Biochemist: Which surface of the target does this nanobody cover?

Structural biologist: A mostly helical face of a DUF3144 domain-containing protein from Gammaproteobacteria, where hydrophobic and charged side chains lie together. All the structures and binding effects here are computed predictions, and experiments might show otherwise.

Biochemist: The target sequence is: MTAPKTDDDLYWDQVDAFLEQANNACDNADPGVVAAALLNAAARFNAFVVAHASLDKKEFADDVEGTTHFISGRFRDQLKAHMEDYRDHYAELIGTREHPEG

The starting nanobody is: QVQLVESGGGLVQAGGSLRLSCGASGTDLGFYLMGWYRQASGKQRELVASIDYNGVTDYADSVKGRFTISRDNAKNTVYLQMNSLKPEDTAVYYCKAFLHESGQFEVYWGQGTQVTVSS

Predicted complex (target, then binder):
């Protein structure tokens, strides 16, 4: 028996909001450029969050390698899951359309 | 509520060994990046060793070859085996748990366990 997490709905609302912004940007920019920008922004903001949560500069500096590896691994798992979803539902997600949906 | 509890500290003579344990309630440590840190009197807290969910470890240069971090997911516990202890290893040792995944950003510290190495 599990209870819902307190931040779960908020998390997915934020994911959807970022995707909507990315989709809107694709109206006037190469989707590959938009994707690269999102990746860079995510890296920058995650570095901020980890730094802000650190006790001090010493702890943050000690933690750079381990934390970078950890967060990169979590991202890799997320990316793989989404790639497999597109593989398994390619016609449904990519199929016949006039504009990208995301 | 997530709580980390360290145990295994104490007084030991130089050259001796201790094994620290960090157990948790309220969560499964198998998903966390776990670390042991130490803080000597008047100094900043420093990383000693870390282990991620894949078992990848890292060590401070000052403890390489002497200390070993390990994880027993069935017991929900992380260990620090400290061998060939030196007086400069004297410190309060803290366990830290870090998680960053879907909908969660979590940092937990234990309250620490004292290790004192006499000459």
């Amino acid at each position: 028996m599990t209870a819902p997490k307190t931040d779960d709905d908020l998390y997915w609302d934020q994911v959807d909001a970022f995707l909507e912004q990315a989709n809107n940007a694709c109206d006037n920019a190469d989707p590959g450029v938009v994707a690269a920008a999102l990746l860079n922004a995510a890296a920058r903001f995650n570095a901020f969050v980890v730094a802000h949560a650190s006790l001090d500069k010493k702890e943050f500096a000690d933690d750079v390698e381990g934390t970078t590896h950890f967060i990169s691994g979590r991202f890799r798992d997320q990316l793989k899951a989404h790639m497999e979803d597109y593989r398994d539902h390619y016609a449904e997600l990519i199929g016949t359309r006039e504009h990208p949906e995301g | 509520q997530v709580q980390l509890v360290e145990s295994g500290g104490g007084l030991v003579q130089a050259g001796g060994s201790l094994r620290l344990s960090c157990g948790a309630s309220g969560t499964d440590l198998g998903f966390y990046l776990m670390g042991w840190y130490r803080q000597a009197s008047g100094k900043q807290r420093e990383l000693v060793a870390s282990i991620d969910y894949n078992g990848v470890t890292d060590y401070a240069d000052s403890v390489k070859g002497r200390f070993t971090i390990s994880r027993d997911n069935a017991k929900n516990t992380v260990y620090l085996q400290m061998n060939s202890l030196k007086p400069e290893d004297t410190a309060v040792y803290y366990c830290k748990a870090f998680l960053h995944e879907s909908g969660q950003f979590e940092v937990y510290w234990g309250q620490g366990t004292q290790v004192t190495v006499s000459s």

Numbering is sequential along each chain, with no antibody scheme. What does F105H, in the binder's CDR3 loop, do to affinity?

Structural biologist: It is predicted to reduce it. F105 lies against the target's V49, V50 and A53, whereas histidine keeps only V49. A smaller, more polar ring probably suits this hydrophobic patch less well.

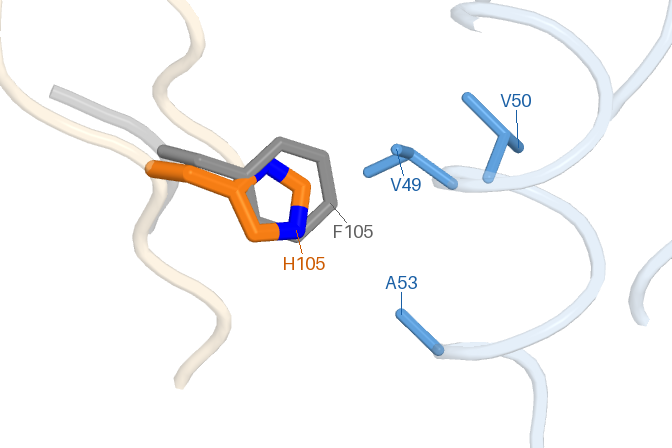
F105H is shown with the old side chain in gray, the new one in orange, and target residues V49, V50 and A53 in blue. Here and below, any dashes link polar atoms that lie close in one sampled model; the discussion ignores those that don't recur across predictions.

Biochemist: Is L33Y+S102Y an upgrade or a downgrade on the starting design?

Structural biologist: A large predicted downgrade. In CDR1, Y33 keeps leucine's contact with target F70 and adds G66 and T67, while position 102 in CDR3 stays against target Y11. Binder F31 loses its backbone hydrogen bond to target R74. The bulkier rings may shift the fit, but neither can be blamed individually.

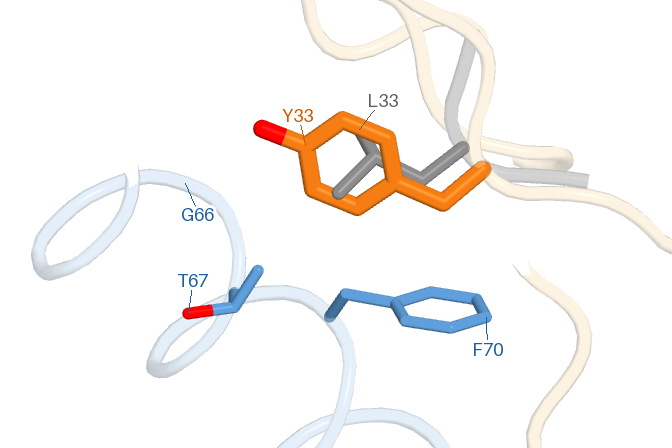
L33Y is shown with target residues G66, T67 and F70.

Biochemist: Does G103R improve binding over the best design so far?

Structural biologist: No, predicted binding declines sharply. This CDR3 glycine only grazes target Y11, and the arginine cannot be placed reliably, so contacts offer no explanation. The loop may need glycine's small size or backbone freedom.

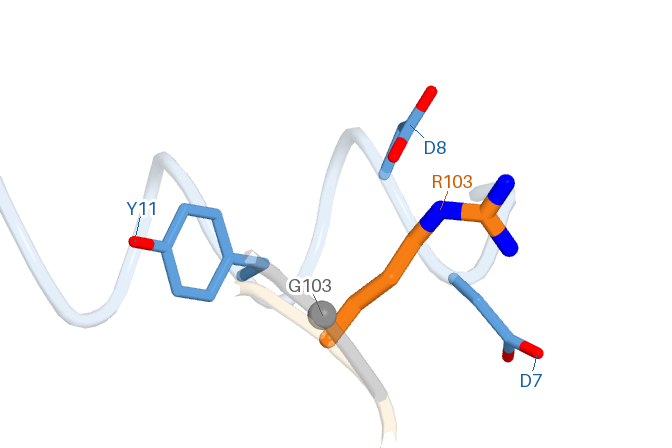
G103R is shown with target residues D7, D8 and Y11.

Biochemist: Should I prioritize D52S+E101L?

Structural biologist: No, modelled binding falls. In CDR2, D52 hydrogen-bonds to target H69, while serine just brushes H69 and F70. In CDR3, leucine rests on target R74 without the salt bridge that E101 makes. Binder Y53 gains a hydrogen bond to the backbone of target G73, apparently too little to compensate.

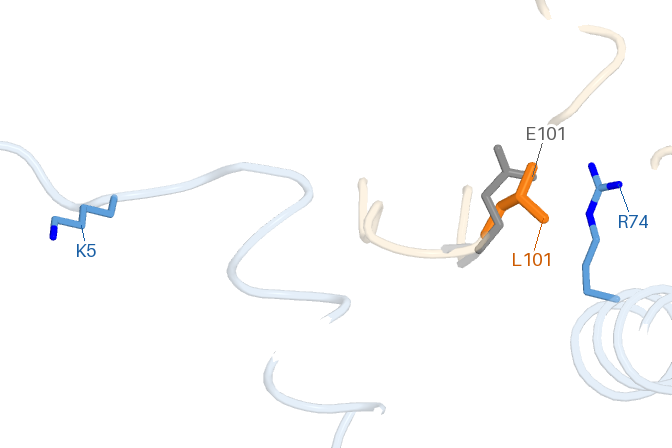
E101L is shown with target residues K5 and R74.

Biochemist: Is V56N+S102M predicted to be the better binder?

Structural biologist: No, it is predicted to be comparable. In CDR2, N56 settles against target H69, which valine hardly reaches, and M102 extends from target Y11 to W12 as well. The added contact brings no evident net benefit, so the starting design stays.

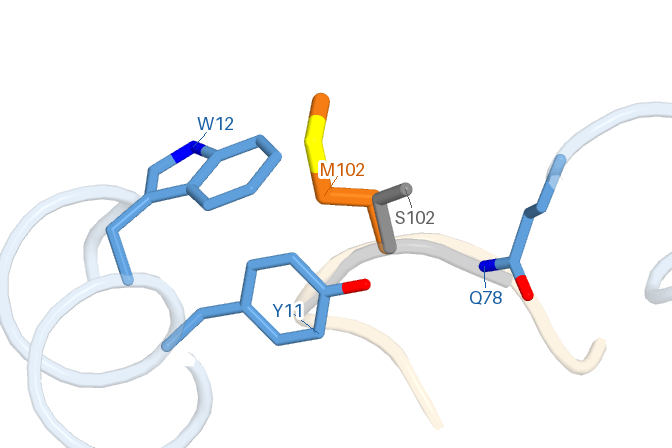
S102M is shown with target residues Y11, W12 and Q78.

Biochemist: Is Y53W+G103D worth synthesizing for tighter binding?

Structural biologist: No, it is expected to bind worse. In CDR2, W53 covers target F70 and R74 as tyrosine does. D103 goes beyond glycine's faint contact to meet target D7, D8 and Y11, hydrogen-bonding to the D8 backbone. That puts acid beside acids, and repulsion may outweigh the gain. Elsewhere, binder L33 and D52 add packing, but binder F98 loses target I71.

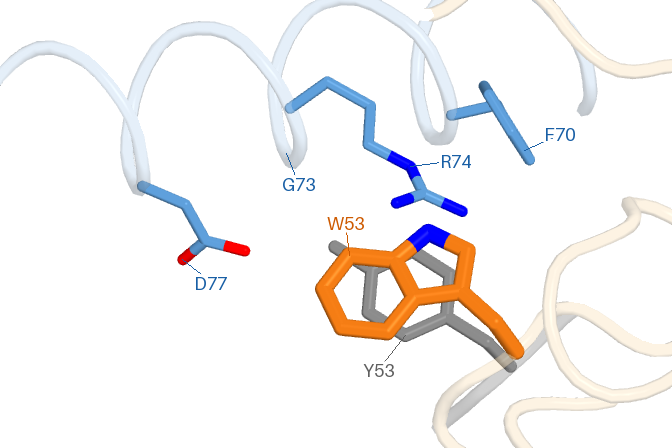
Y53W is shown with target residues F70, G73, R74 and D77.

Biochemist: What does V56Y do to affinity?

Structural biologist: It raises predicted affinity. Tyrosine lies against target H69, where valine makes only a glancing contact. Binder D58 also meets target E65 and binder H100 gains a backbone hydrogen bond to target R74, although binder F98 leaves target T67. Asparagine also reaches H69 in a design with no gain, so the broad aromatic face may be what helps. V56Y is carried forward as the best design so far.

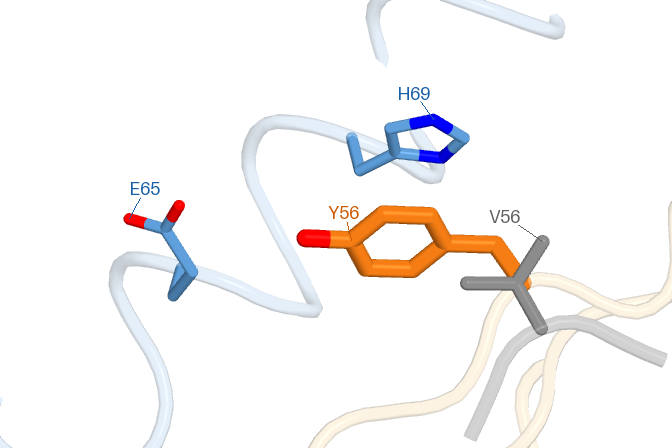
V56Y is shown with target residues E65 and H69.

Biochemist: On top of V56Y, is S50N+G103D an upgrade or a downgrade?

Structural biologist: A downgrade, by prediction. Position 50 in CDR2 scarcely meets target G66 with either side chain. D103 again presses against target D7, D8 and Y11, bonding to the D8 backbone but sitting near its negative charge. That repulsion could contribute, as could the loss of binder H100's backbone bond to target R74.

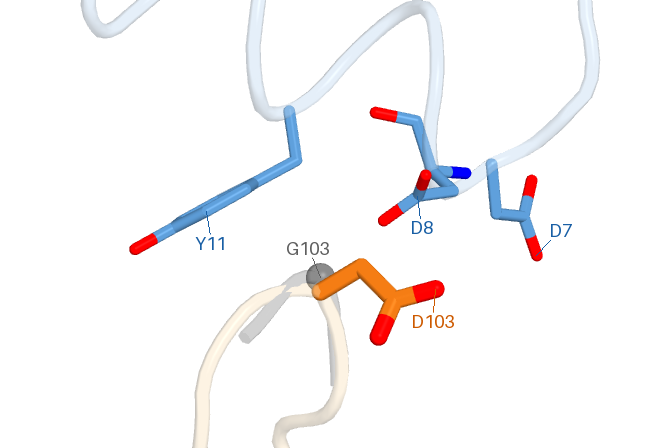
G103D is shown with target residues D7, D8 and Y11.

Biochemist: Compared with the best design so far, does D58V+E101I improve binding?

Structural biologist: No, computed binding is on a par, and neither mutation is kept. In CDR2, V58 rests on target E65 as aspartate does. I101 touches target R74 but gives up the salt bridge, and binder F98 regains target T67. Removing an acid beside E65 might offset the lost bridge, or both mutations might matter little.

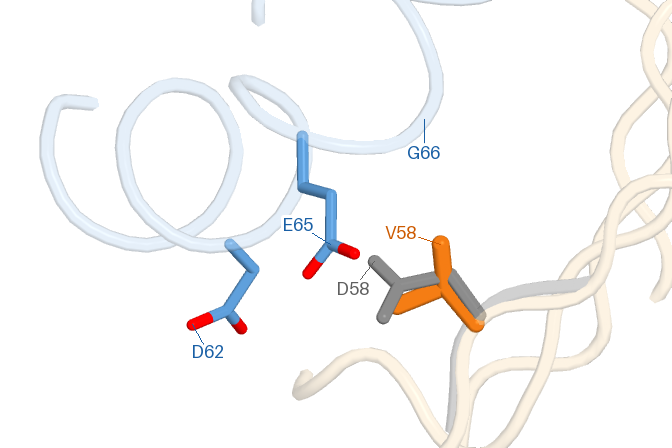
D58V is shown with target residues D62, E65 and G66.

Biochemist: Should L33R be a priority?

Structural biologist: There is no particular reason, as predicted binding is about unchanged. Leucine contacts target T67 and F70; arginine contacts G66 and F70 and forms a salt bridge with target D63. However, binder D58 loses target E65, and binder H100 loses its backbone bond to target R74. Gains and losses seem to cancel, and leucine stays.

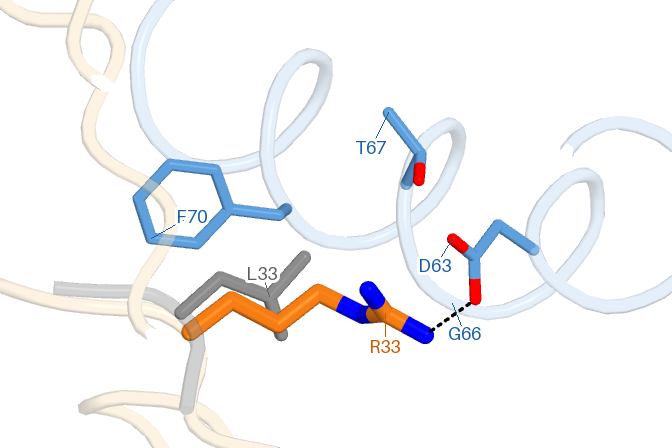
L33R is shown with target residues D63, G66, T67 and F70.

Biochemist: Is Y56I+G103P predicted to bind better?

Structural biologist: No, it is predicted to be far worse. Isoleucine gives up most of tyrosine's contact with target H69, and binder D58 parts from target E65. Proline sits more fully on target Y11 than glycine does, and binder F98 and H100 add packing. The missing aromatic ring, a stiffened CDR3, or both could account for the drop.

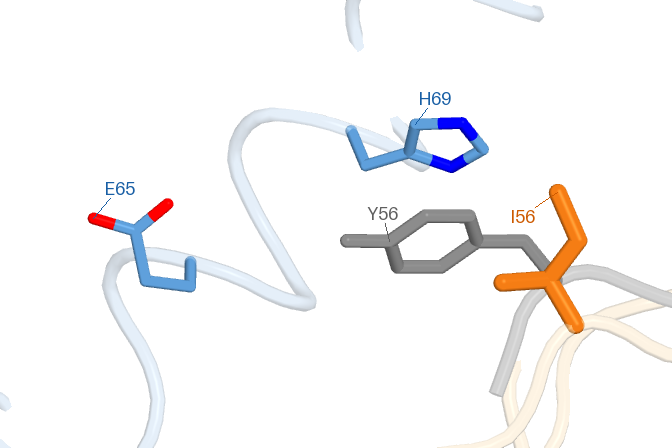
Y56I is shown with target residues E65 and H69.

Biochemist: If I want tighter binding, is F98E+F105L worth making?

Structural biologist: No, it is expected to bind much worse. In CDR3, F98 covers target F70 and I71, and F105 covers target V49 and A53. The positions of both replacements are too uncertain to describe. Plausibly, glutamate is costly to bury among hydrophobic groups and leucine fills less space than the ring.

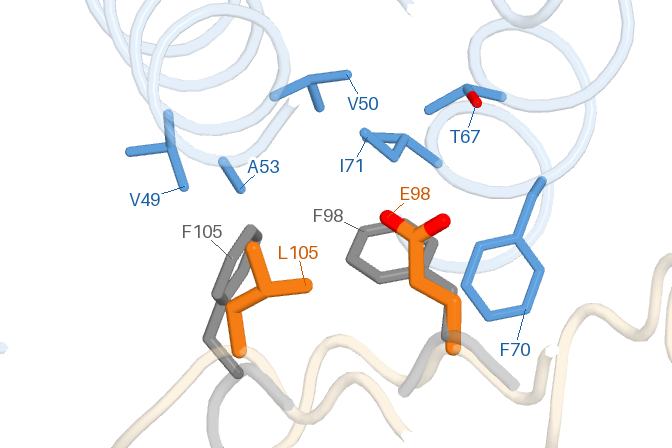
F98E+F105L is shown with target residues V49, V50, A53, T67, F70 and I71.

Biochemist: How does L33E affect affinity?

Structural biologist: It greatly reduces predicted affinity. Glutamate keeps leucine's contact with target F70 and replaces packing against T67 with hydrogen bonds to its side chain and backbone. Binder F31 and F98 even gain packing, so the contacts don't explain the loss. Arginine here is tolerated and reaches target D63, which suggests that a partly buried negative charge is unwelcome near that acid.

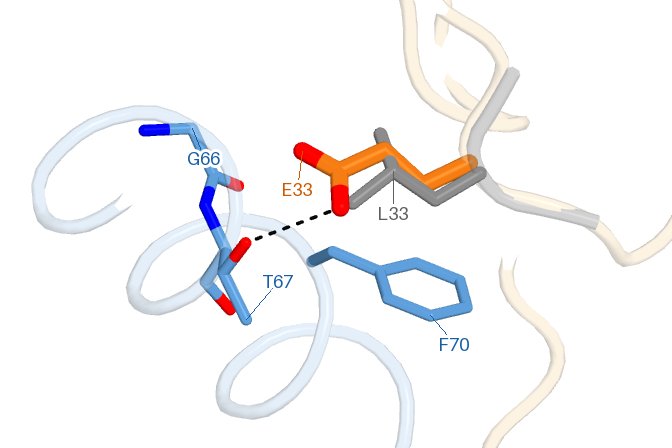
L33E is shown with target residues G66, T67 and F70.

Biochemist: Is D58P+F98Y a step up or down?

Structural biologist: A predicted step down. P58 keeps the contact with target E65, but Y98 holds only target F70, losing I71. Binder Y53 gains a hydrogen bond to the backbone of target R74, while binder H100 loses its bond to that residue. Framework residues Q44 and R45 also let go of target D56 and L55. The added hydroxyl or the rigid proline may alter how the nanobody sits.

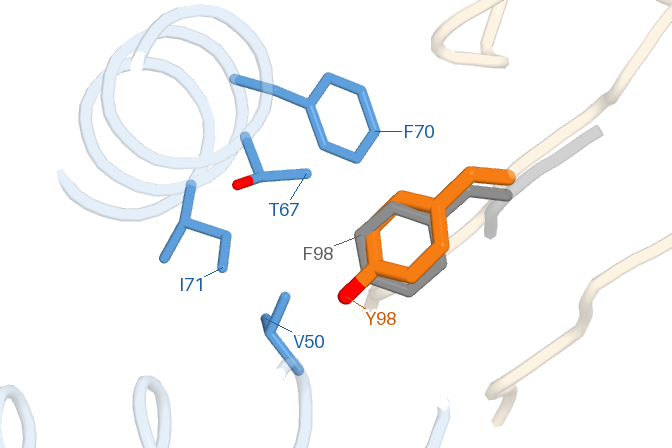
F98Y is shown with target residues V50, T67, F70 and I71.

Biochemist: Does D58V+H100Y bind better than the best design so far?

Structural biologist: Yes, modelled binding improves, and both mutations join V56Y. V58 stays against target E65. In CDR3, Y100 keeps histidine's hydrogen bonds to target N46 and R74 and widens its packing from I71 to include F70 and R74, although binder E101 loses its salt bridge. The larger ring is a plausible cause, but neither mutation appears alone.

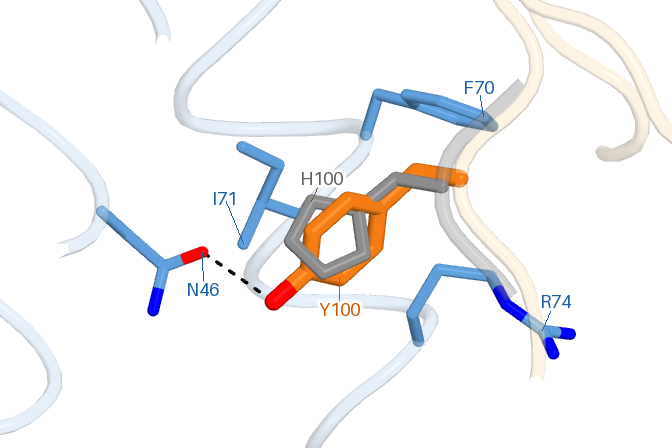
H100Y is shown with target residues N46, F70, I71 and R74.

Biochemist: Should I prioritize adding Y56F+V58T?

Structural biologist: Not especially, since expected binding is much the same. In the best design so far, Y56 lies on target H69 and also hydrogen-bonds to target E65; phenylalanine rests against both without that bond. T58 keeps valine's contact with E65, and binder E101 regains its bridge to target R74. This hints that the ring at 56 matters more than its hydroxyl. Y56 and V58 stay.

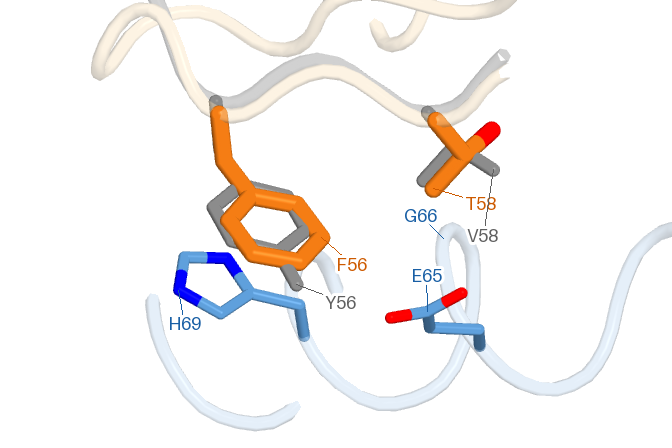
Y56F+V58T is shown with target residues E65, G66 and H69.

Biochemist: Is D52T+F105I predicted to be the stronger binder?

Structural biologist: No, it is predicted to be much weaker. T52 touches target H69 and F70 but lacks aspartate's hydrogen bond to H69. I105 keeps target V49 and A53 but loses V50. Binder L33 and Y56 gain packing, while binder Q44, R45 and F98 lose contacts with target D56, L55 and I71, respectively. Either mutation could be unsettling the wider interface.

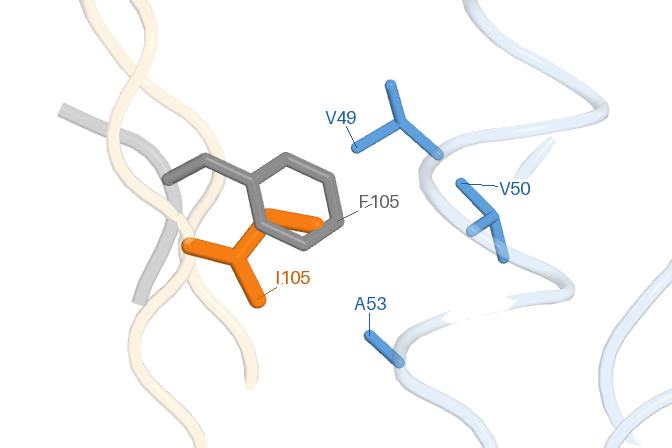
F105I is shown with target residues V49, V50 and A53.

Biochemist: Is F31D+Y53D worth synthesizing?

Structural biologist: Likely yes: predicted binding is tighter, and both mutations are kept. In CDR1, F31 only skims target F70, whereas D31 makes a backbone hydrogen bond to target R74. Y53's packing against target F70 and R74 and its hydrogen bonds to D77 and the G73 backbone give way to a salt bridge from D53 to R74. Binder E101 bridges to R74 again, and binder Y37 gains contact with target E59. Surrounding the arginine with acids probably helps, though the two contributions cannot be separated.

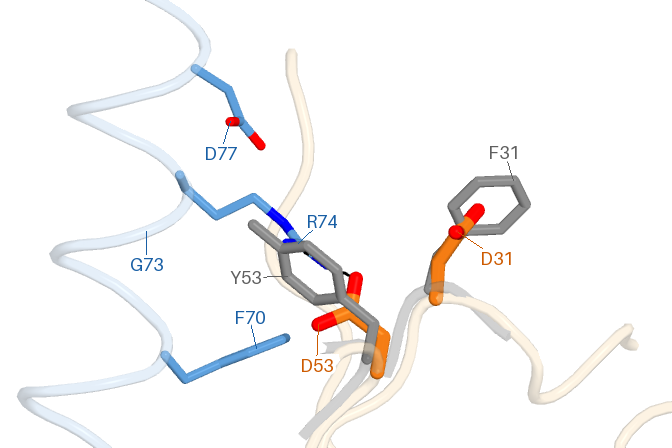
F31D+Y53D is shown with target residues F70, G73, R74 and D77.

Biochemist: Which design is best overall?

Structural biologist: F31D+Y53D+V56Y+D58V+H100Y, which is predicted to bind far better than the starting nanobody and has a confidently modelled interface.

Its sequence is: QVQLVESGGGLVQAGGSLRLSCGASGTDLGDYLMGWYRQASGKQRELVASIDDNGYTVYADSVKGRFTISRDNAKNTVYLQMNSLKPEDTAVYYCKAFLYESGQFEVYWGQGTQVTVSS

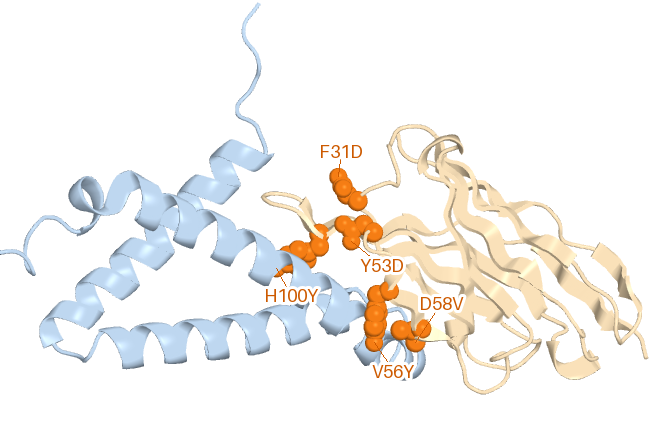
The final complex is shown with the target in pale blue, the binder in pale orange, and the side chains that differ from the start as orange spheres.

Biochemist: So what does this target want from a binder?

Structural biologist: The predictions favor aromatic rings over its helices: binder F105 on target V49, V50 and A53, binder F98 and Y100 on target F70 and I71, and tyrosine or phenylalanine at binder position 56 against target H69.

They also favor complementary polar groups. Binder D53 and E101 pair with target R74, supported by the backbone of binder D31, while binder D52 hydrogen-bonds to target H69 and binder K96 pairs with target E59 and D63. The nanobody's framework residues Y37, Q44, R45, L47 and W109 cover the target from L55 to D63, though they, like K96, are never varied.

They disfavor glutamate at binder position 33 and histidine at 105. Every design replacing binder D52, F98, G103 or F105 also fares worse, although most carry a second mutation. The safest reading is to keep those residues, keep new acids away from the target's acidic patches, and judge an added contact by its charge and fit and by what it displaces.